Researcher: The target is an ABM domain-containing protein from an unclassified Paenibacillus.

Target sequence: MMEQMTDMKSQENEVLELVMFRLKADTDPKQFIAAAGILEQLLANQIPGFVRRSLLCTEDGTSWTDLISWKDMQSAVSALKQLPATVEFKNFASMIDPQDMVMRHLIPAQKWGTES

Starting nanobody, numbered sequentially: QVQLVESGGGSVQAGGSLRLSCAASGSLSDSSAVGWFRQAPGKEREGVAALLNFLGSTYYADSVKGRFTVSLDNAKNTVYLQMNSLKPEDTALYYCAARELEGRGGLREEDFDYWGQGTQVTVSA

This is the structural model for those sequences.
Amino acid sequence: MMEQMTDMKSQENEVLELVMFRLKADTDPKQFIAAAGILEQLLANQIPGFVRRSLLCTEDGTSWTDLISWKDMQSAVSALKQLPATVEFKNFASMIDPQDMVMRHLIPAQKWGTES
Amino acid sequence: QVQLVESGGGSVQAGGSLRLSCAASGSLSDSSAVGWFRQAPGKEREGVAALLNFLGSTYYADSVKGRFTVSLDNAKNTVYLQMNSLKPEDTALYYCAARELEGRGGLREEDFDYWGQGTQVTVSA
């Protein structure tokens, strides 16, 4: 009973940060993924409210999505203001083409399916 | 609801310098990008320089690299464009612009949400 209620409450304020982009010309995807991993260490260890992250791309490797789960909107917004000053983020972001990016902060309207 | 007001335009001889200022009514650090566009007579408006707050970097058009510097003073809510080694080709109406954090974002003029009125820069031979 308490464990079910705790799980439900922990998801009430969840914010999904969706960032869609392309890499700069001649960027090695392995170097980009490595830089994303270094940024992951910072997110996991030092950035309040970080929950999980998926770095995704299309089968042809041309379009990328960084999908980040935050505890709440305040955590997501605070991270956006804090991260650009860090070396880890600067290295990661330096490989991203600034044209035609999309950023959205989304709240779950409804979820279907099984968790496992 | 950000209002942008440019100043610092004027006339200068080739090789000279000018500094443009853009004062904002709201916090520019909450924008995903802030920067400068220009429109020369008979030409389309083009991006000149921008601070990409979301990415933590700067952008410069190839024609101005090494000559122009964009910067932000958060305390004064003011973005600057330092223009050195000016050429007659730099003659244009210069606009300050800012882009919201959410949504589709690029560096084209249609990607920017708030615009100033423009300030004229004239560079004589």
């Amino acid at each position: 009973m308490m464990e079910q209620m705790t799980d439900m409450k922990s998801q009430e304020n969840e914010v999904l940060e969706l960032v869609m982009f392309r890499l700069k010309a001649d960027t090695d995807p392995k170097q980009f993924i490595a830089a994303a991993g270094i940024l992951e260490q910072l997110l996991a260890n030092q950035i309040p409210g970080f929950v999980r992250r998926s770095l995704l791309c299309t089968e042809d490797g041309t379009s990328w999505t960084d999908l980040i789960s935050w505890k709440d909107m305040q955590s997501a917004v605070s991270a956006l203001k804090q991260l650009p000053a860090t070396v880890e983020f600067k290295n990661f972001a330096s490989m991203i083409d600034p044209q035609d990016m999309v950023m959205r902060h989304l709240i779950p309207a409804q979820k279907w399916g099984t968790e496992s | 609801q950000v209002q942008l007001v440019e100043s610092g335009g004027g006339s200068v001889q080739a090789g000279g310098s000018l500094r443009l200022s853009c004062a904002a009514s709201g916090s520019l650090s909450d924008s995903s990008a802030v920067g400068w566009f220009r429109q020369a007579p008979g030409k389309e408006r083009e991006g000149v320089a921008a601070l990409l707050n979301f990415l933590g970097s700067t952008y410069y058009a190839d024609s101005v690299k090494g000559r122009f510097t964009v910067s932000l003073d958060n305390a004064k809510n003011t973005v600057y464009l330092q223009m050195n080694s000016l050429k007659p080709e730099d003659t244009a109406l210069y606009y300050c612009a800012a882009r919201e954090l959410e949504g589709r974002g690029g560096l084209r003029e249609e990607d920017f949400d708030y615009w100033g009125q423009g300030t004229q820069v004239t560079v004589s031979a």

Modeller: Every structure and effect described here is computed by modelling the interface, and none is measured.

Researcher: The first step is G106->A in the binder's CDR3, where glycine grazes the target's P98, Q99 and D100. Would it raise or lower binding?

Modeller: Lower it, most likely. No reliable binding pose emerges. Even a methyl group may crowd that target loop, or the binder may need a backbone bend that suits glycine.

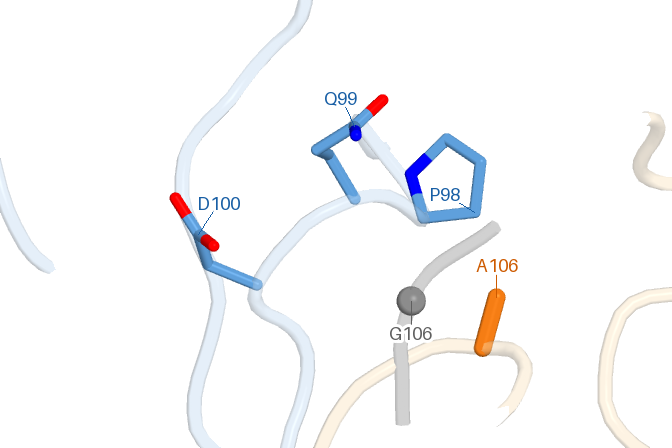
G106->A beside target P98, Q99 and D100, with the old side chain gray, the new one orange and target residues blue. Throughout, dashed lines are the polar contacts of just the one model drawn; the description keeps to bonds found in a majority of the models.

Researcher: Binder L55, in CDR2, rests on target P98 and M101, and binder L101, in CDR3, on target L80 and M103. With L55->D/L101->I, would the complex be more or less stable?

Modeller: Less stable, by prediction, with no dependable pose. Putting a charge against nonpolar residues is plausibly costly, but either mutation could be responsible.

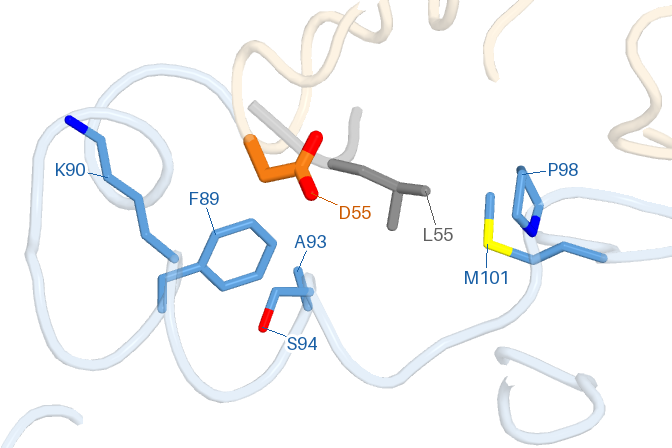
L55->D near target F89, A93, P98 and M101.

Researcher: Which direction does binding move with L55->I alone, at that same contact with target P98 and M101?

Modeller: Downward, in the prediction, and the placement is uncertain. Isoleucine is just as greasy but branches nearer the backbone, which suggests that shape matters here.

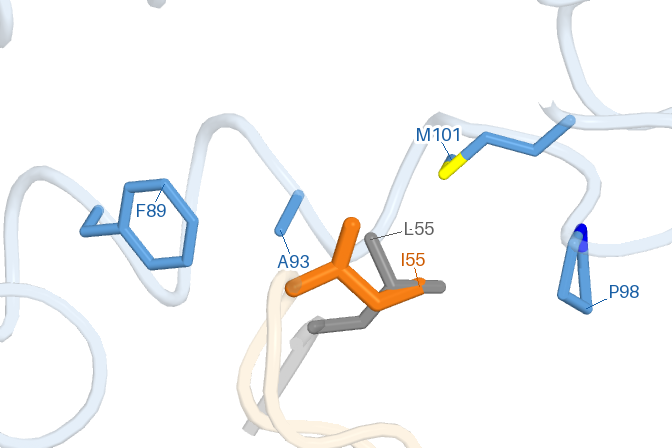
L55->I near target F89, A93, P98 and M101.

Researcher: Binder R108 in CDR3 forms a salt bridge with target D100. Is the R108->S variant a tighter or looser binder?

Modeller: Neither; predicted affinity roughly matches the reference, which stays. Serine makes no lasting contact. Binder F54 also loses target V19 and L80, and binder L107 its backbone hydrogen bond to target Q99. The salt bridge seems dispensable here, though the contacts don't explain why these losses cost so little.

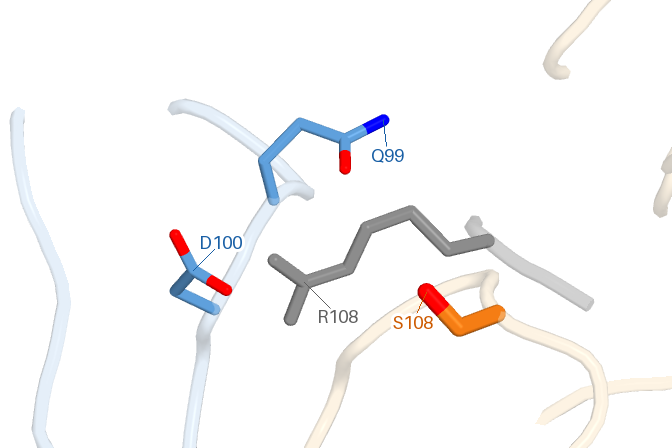
R108->S beside target Q99 and D100.

Researcher: Binder G105 in CDR3 makes backbone hydrogen bonds with target D100 and M101. Should I expect G105->L to leave binding intact or change it?

Modeller: Expect a change for the better, making this the new reference. Leucine keeps the bond to target M101, loses the one to D100, and nestles against M101 and M103. Covering those flexible, nonpolar methionines probably supplies the gain.

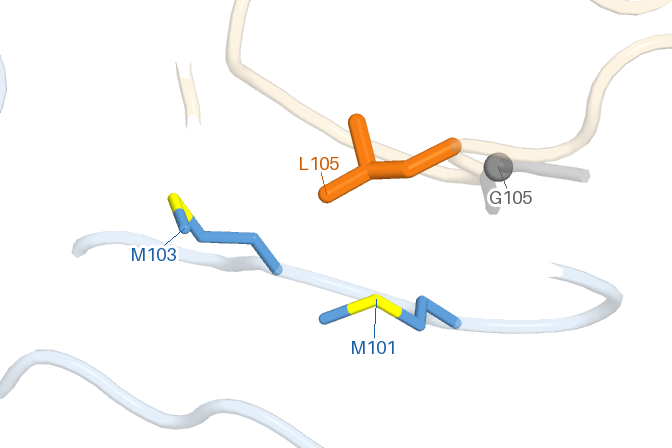
G105->L beside target M101 and M103.

Researcher: In CDR3, binder G103 pairs backbone to backbone with target M103, and binder L107 leans on target Q99. Would G103->Y/L107->N raise or lower binding?

Modeller: Lower it sharply, most likely. The model finds no convincing pose. Tyrosine may obstruct the approach to the target's strand, and asparagine gives up leucine's nonpolar surface, but their effects can't be separated.

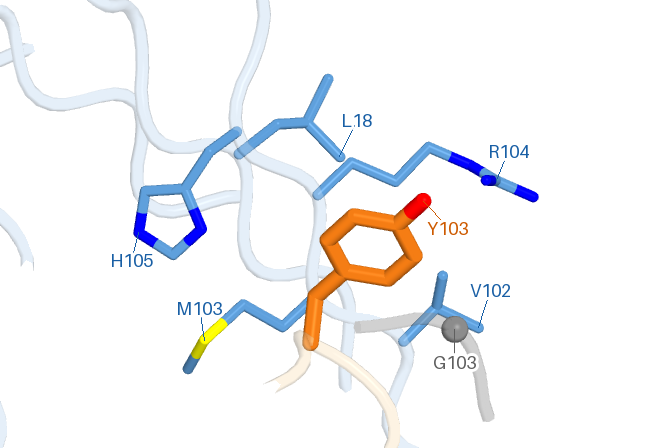
G103->Y, laid onto the earlier design's pose, near target V102, M103, R104 and H105.

Researcher: Binder G56 in CDR2 only brushes target P84. If G56->E/G103->P went in, again replacing the glycine paired with target M103, would the complex be more or less stable?

Modeller: Much less stable, as modelled, with no trustworthy placement. Proline lacks an amide hydrogen and restricts the backbone, so it could disrupt strand pairing. The glutamate may contribute too.

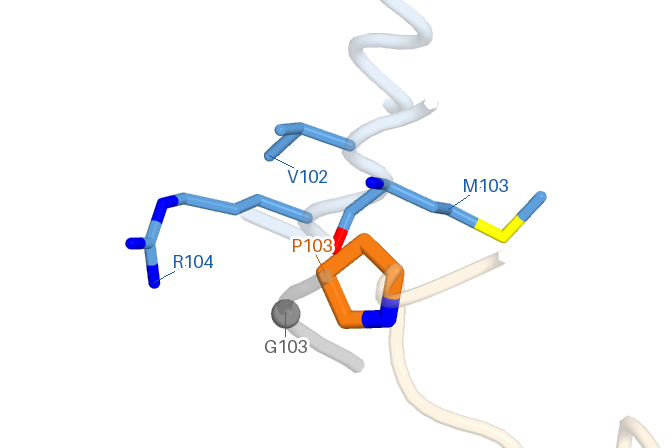
G103->P, laid onto the earlier design's pose, near target V102, M103 and R104.

Researcher: Binder E102 in CDR3 lies against target R104 and H105, hydrogen bonding to the histidine's side chain and backbone. Binder R108 bridges to target D100. Which way does binding move with E102->T/R108->T?

Modeller: The prediction moves downward. Binder T102 merely skims target L80 and H105, and T108 holds nothing steadily. Backbone pairing rearranges: binder G103 and L105 lose their bonds, while G106 gains one with target M101. Since serine was tolerated at 108, I suspect threonine is too short to replace the glutamate, though that isn't isolated.

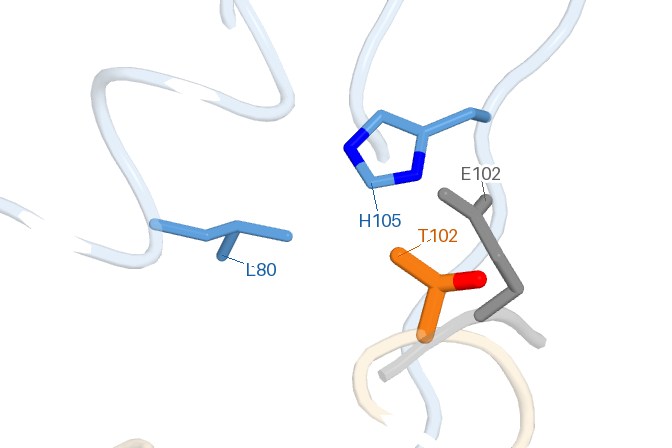
E102->T near target L80 and H105, with the old binder laid onto the new pose.

Researcher: Binder L107 sits against target Q99. Is the L107->V variant tighter or looser?

Modeller: Looser, by prediction. Valine hardly reaches target Q99, so leucine's extra length seems useful.

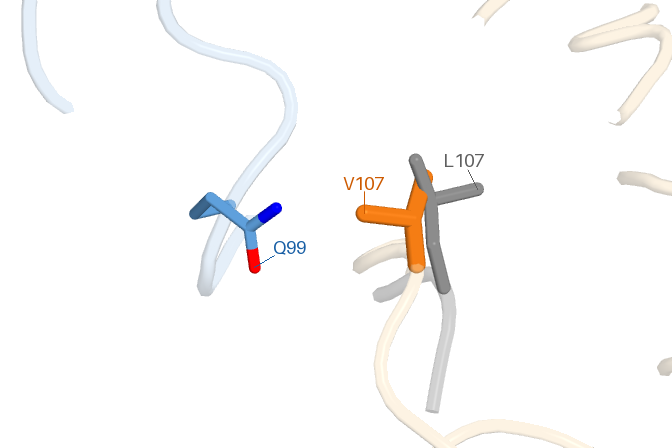
L107->V beside target Q99.

Researcher: Binder R99 and E100, early in CDR3, have no persistent contact with the target. Should R99->Q/E100->P leave binding intact or change it?

Modeller: Change it, for the better, in the prediction, and this becomes the reference. Neither new residue holds onto the target, but binder L105 regains its backbone bond with target D100. Perhaps the pair settles CDR3 into its binding shape, as proline can do by stiffening a loop. Neither earns the credit alone.

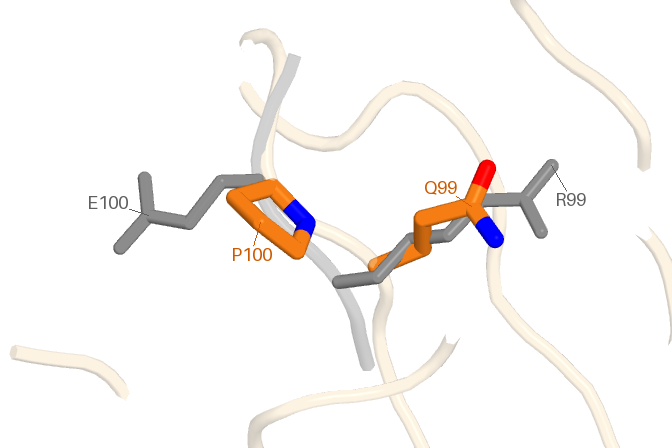
R99->Q/E100->P in the binder, with no target residue close enough to draw.

Researcher: Would G103->M on its own, replacing the glycine bonded to target M103's backbone, raise or lower binding?

Modeller: Lower it, most likely. The pose shifts, with the new methionine meeting target M73 and pairing its backbone with target H105 instead. Binder Y59 and L101 gain contacts, but binder D30 loses its salt bridge to target K81, and binder E102 leaves target R104. The original alignment apparently has little room for a bulky side chain here.

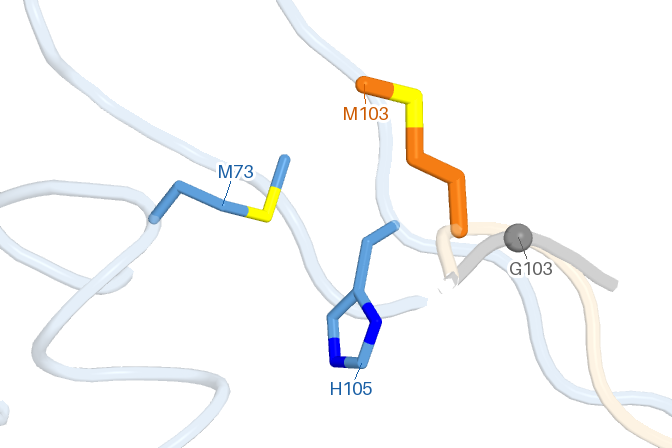
G103->M near target M73 and H105, with the old binder laid onto the new pose.

Researcher: Q99->R/L105->G restores two starting residues. Binder Q99 has no regular contact, while binder L105 bonds to the backbone of target D100 and M101 and covers M101 and M103. More or less stable?

Modeller: Far less stable, the model predicts. Glycine keeps both backbone bonds but loses the methionine packing, and the arginine only grazes target M101. Binder R104 also loses a salt bridge to target D100, while CDR2 gains some packing. This fits a valuable role for leucine's side chain, though the arginine may share the blame.

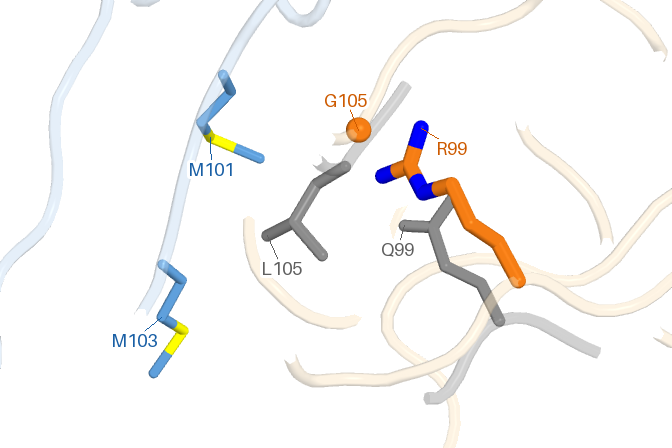
L105->G/Q99->R near target M101 and M103.

Researcher: Binder L105 has those same contacts, and G106 lightly touches target P98 to D100. Which direction does binding take with L105->F/G106->I?

Modeller: Steeply downward, as computed. Phenylalanine still covers both target methionines, but its backbone now pairs with target M103, and isoleucine just brushes target M101. Binder E102 loses target R104 and the H105 backbone bond, and binder R108 loses its salt bridge. The combined bulk probably pushes CDR3 out of alignment.

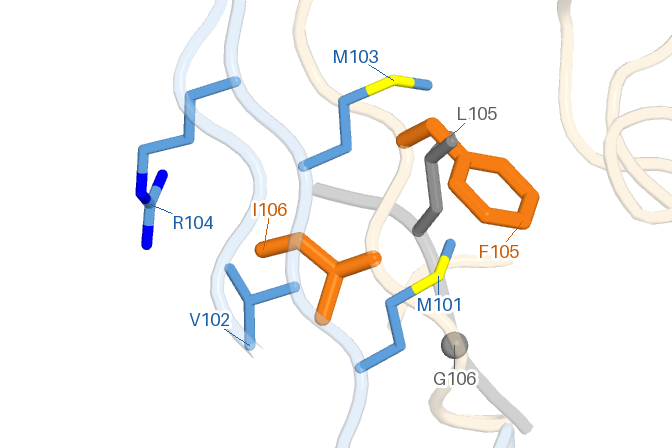
L105->F/G106->I near target M101 to R104, with the old binder laid onto the new pose.

Researcher: Binder F54 in CDR2 currently rests on target M101. Is the F54->L variant tighter or looser?

Modeller: Tighter, by prediction, so it becomes the reference. Leucine sits against target M103 instead. A smaller nonpolar side chain may fit better around the methionines it shares with binder L105, though swapping one contact for another doesn't fully explain the gain.

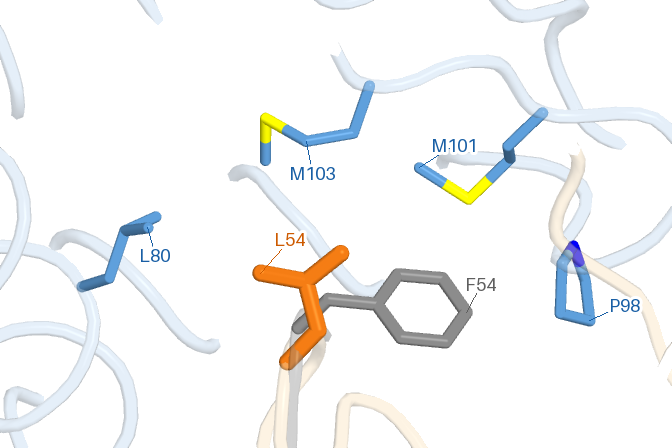
F54->L near target L80, P98, M101 and M103.

Researcher: Should I expect G106->R, at the glycine skimming target P98, Q99 and D100, to leave binding intact or change it?

Modeller: Expect a large change for the worse, with no credible pose. Arginine could in principle pair with target D100, but together with the alanine result, this suggests the position needs glycine's smallness or flexibility.

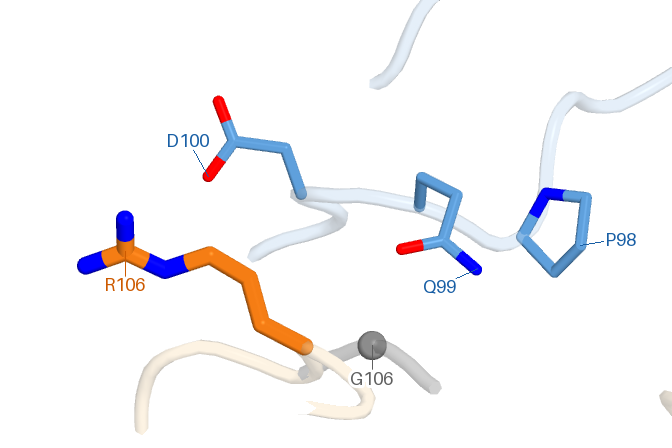
G106->R beside target P98, Q99 and D100.

Researcher: Binder L105 now packs against target M101 and keeps both backbone bonds. Would L105->F alone raise or lower binding?

Modeller: Lower it, most likely. Phenylalanine retains those contacts and adds target P98, while binder L54 and L101 gain methionine contacts. However, binder L107 loses target P98. The ring may displace its neighbour, and more contacts needn't mean a better fit.

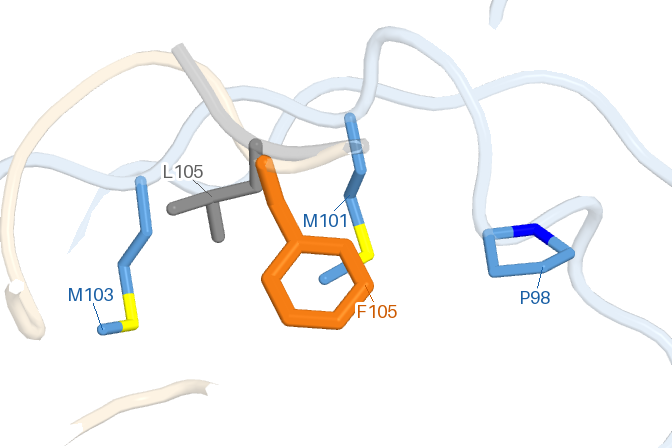
L105->F near target P98, M101 and M103.

Researcher: In this reference, binder L107 lies on target P98 and makes a backbone hydrogen bond to target Q99. With L107->V, is the complex more or less stable?

Modeller: Less stable again, as modelled. Valine makes only glancing contact with either residue, and the hydrogen bond goes. It is probably too short for this loop.

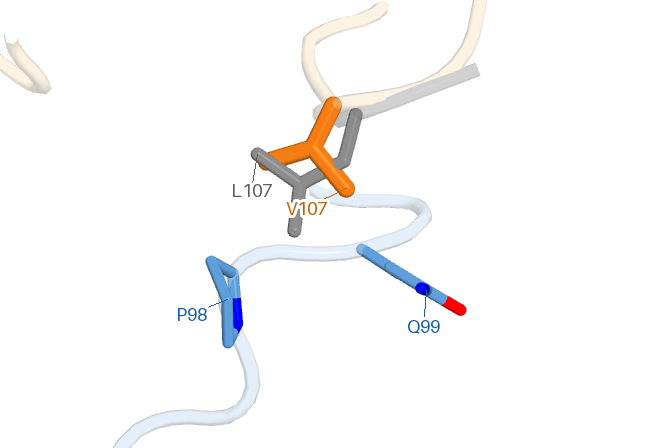
L107->V beside target P98 and Q99.

Researcher: Binder G56 now hydrogen bonds through its backbone to target K90. Which direction does binding move with G56->P?

Modeller: Strongly downward, in the prediction. Proline presses against target P84 and K90, and binder L55 gains target I96, but the hydrogen bond disappears. Losing that bond and glycine's freedom in the CDR2 turn likely outweighs the added packing.

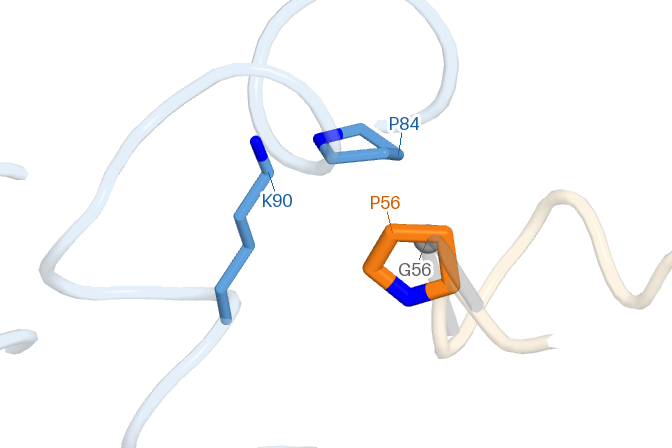
G56->P beside target P84 and K90.

Researcher: Which design comes out best, and what does this target want?

Modeller: The best carries F54->L/R99->Q/E100->P/G105->L. It is predicted to bind far better than the start, with a confidently modelled interface.

Final sequence: QVQLVESGGGSVQAGGSLRLSCAASGSLSDSSAVGWFRQAPGKEREGVAALLNLLGSTYYADSVKGRFTVSLDNAKNTVYLQMNSLKPEDTALYYCAAQPLEGRLGLREEDFDYWGQGTQVTVSA

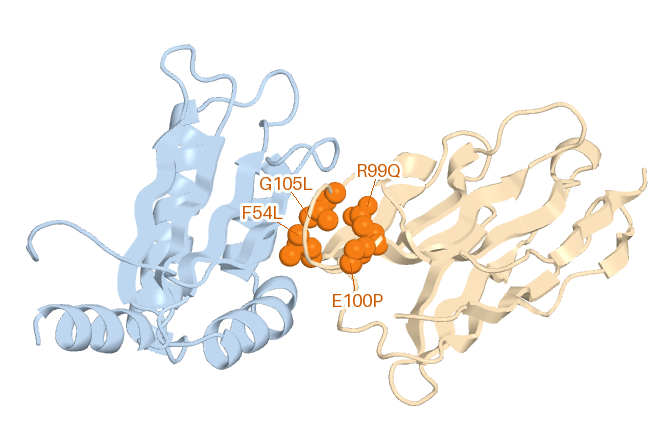
The whole final complex, target pale blue and binder pale orange, with side chains that differ from the start as orange spheres.

Modeller: The predictions favor a CDR3 whose backbone pairs with the target's loop and strand from D100 to M103, with glycine kept at binder 103 and 106. They favor leucines at binder 54, 55, 105 and 107, covering target A93, P98, M101 and M103. Leucine beats phenylalanine at 54 and 105, isoleucine at 55 and valine at 107.

Around that patch, the favored design keeps binder E102 reaching target H105 and binder G56 bonded to target K90. Binder Q99 and P100 appear to help together, probably through loop shape. The salt bridge from binder D30 to target K81 is present but untested, while the one from binder R108 to target D100 looks optional. Above all, the predictions argue against side chains at binder 103 and 106, proline at 56, and bulk that disturbs the backbone pairing.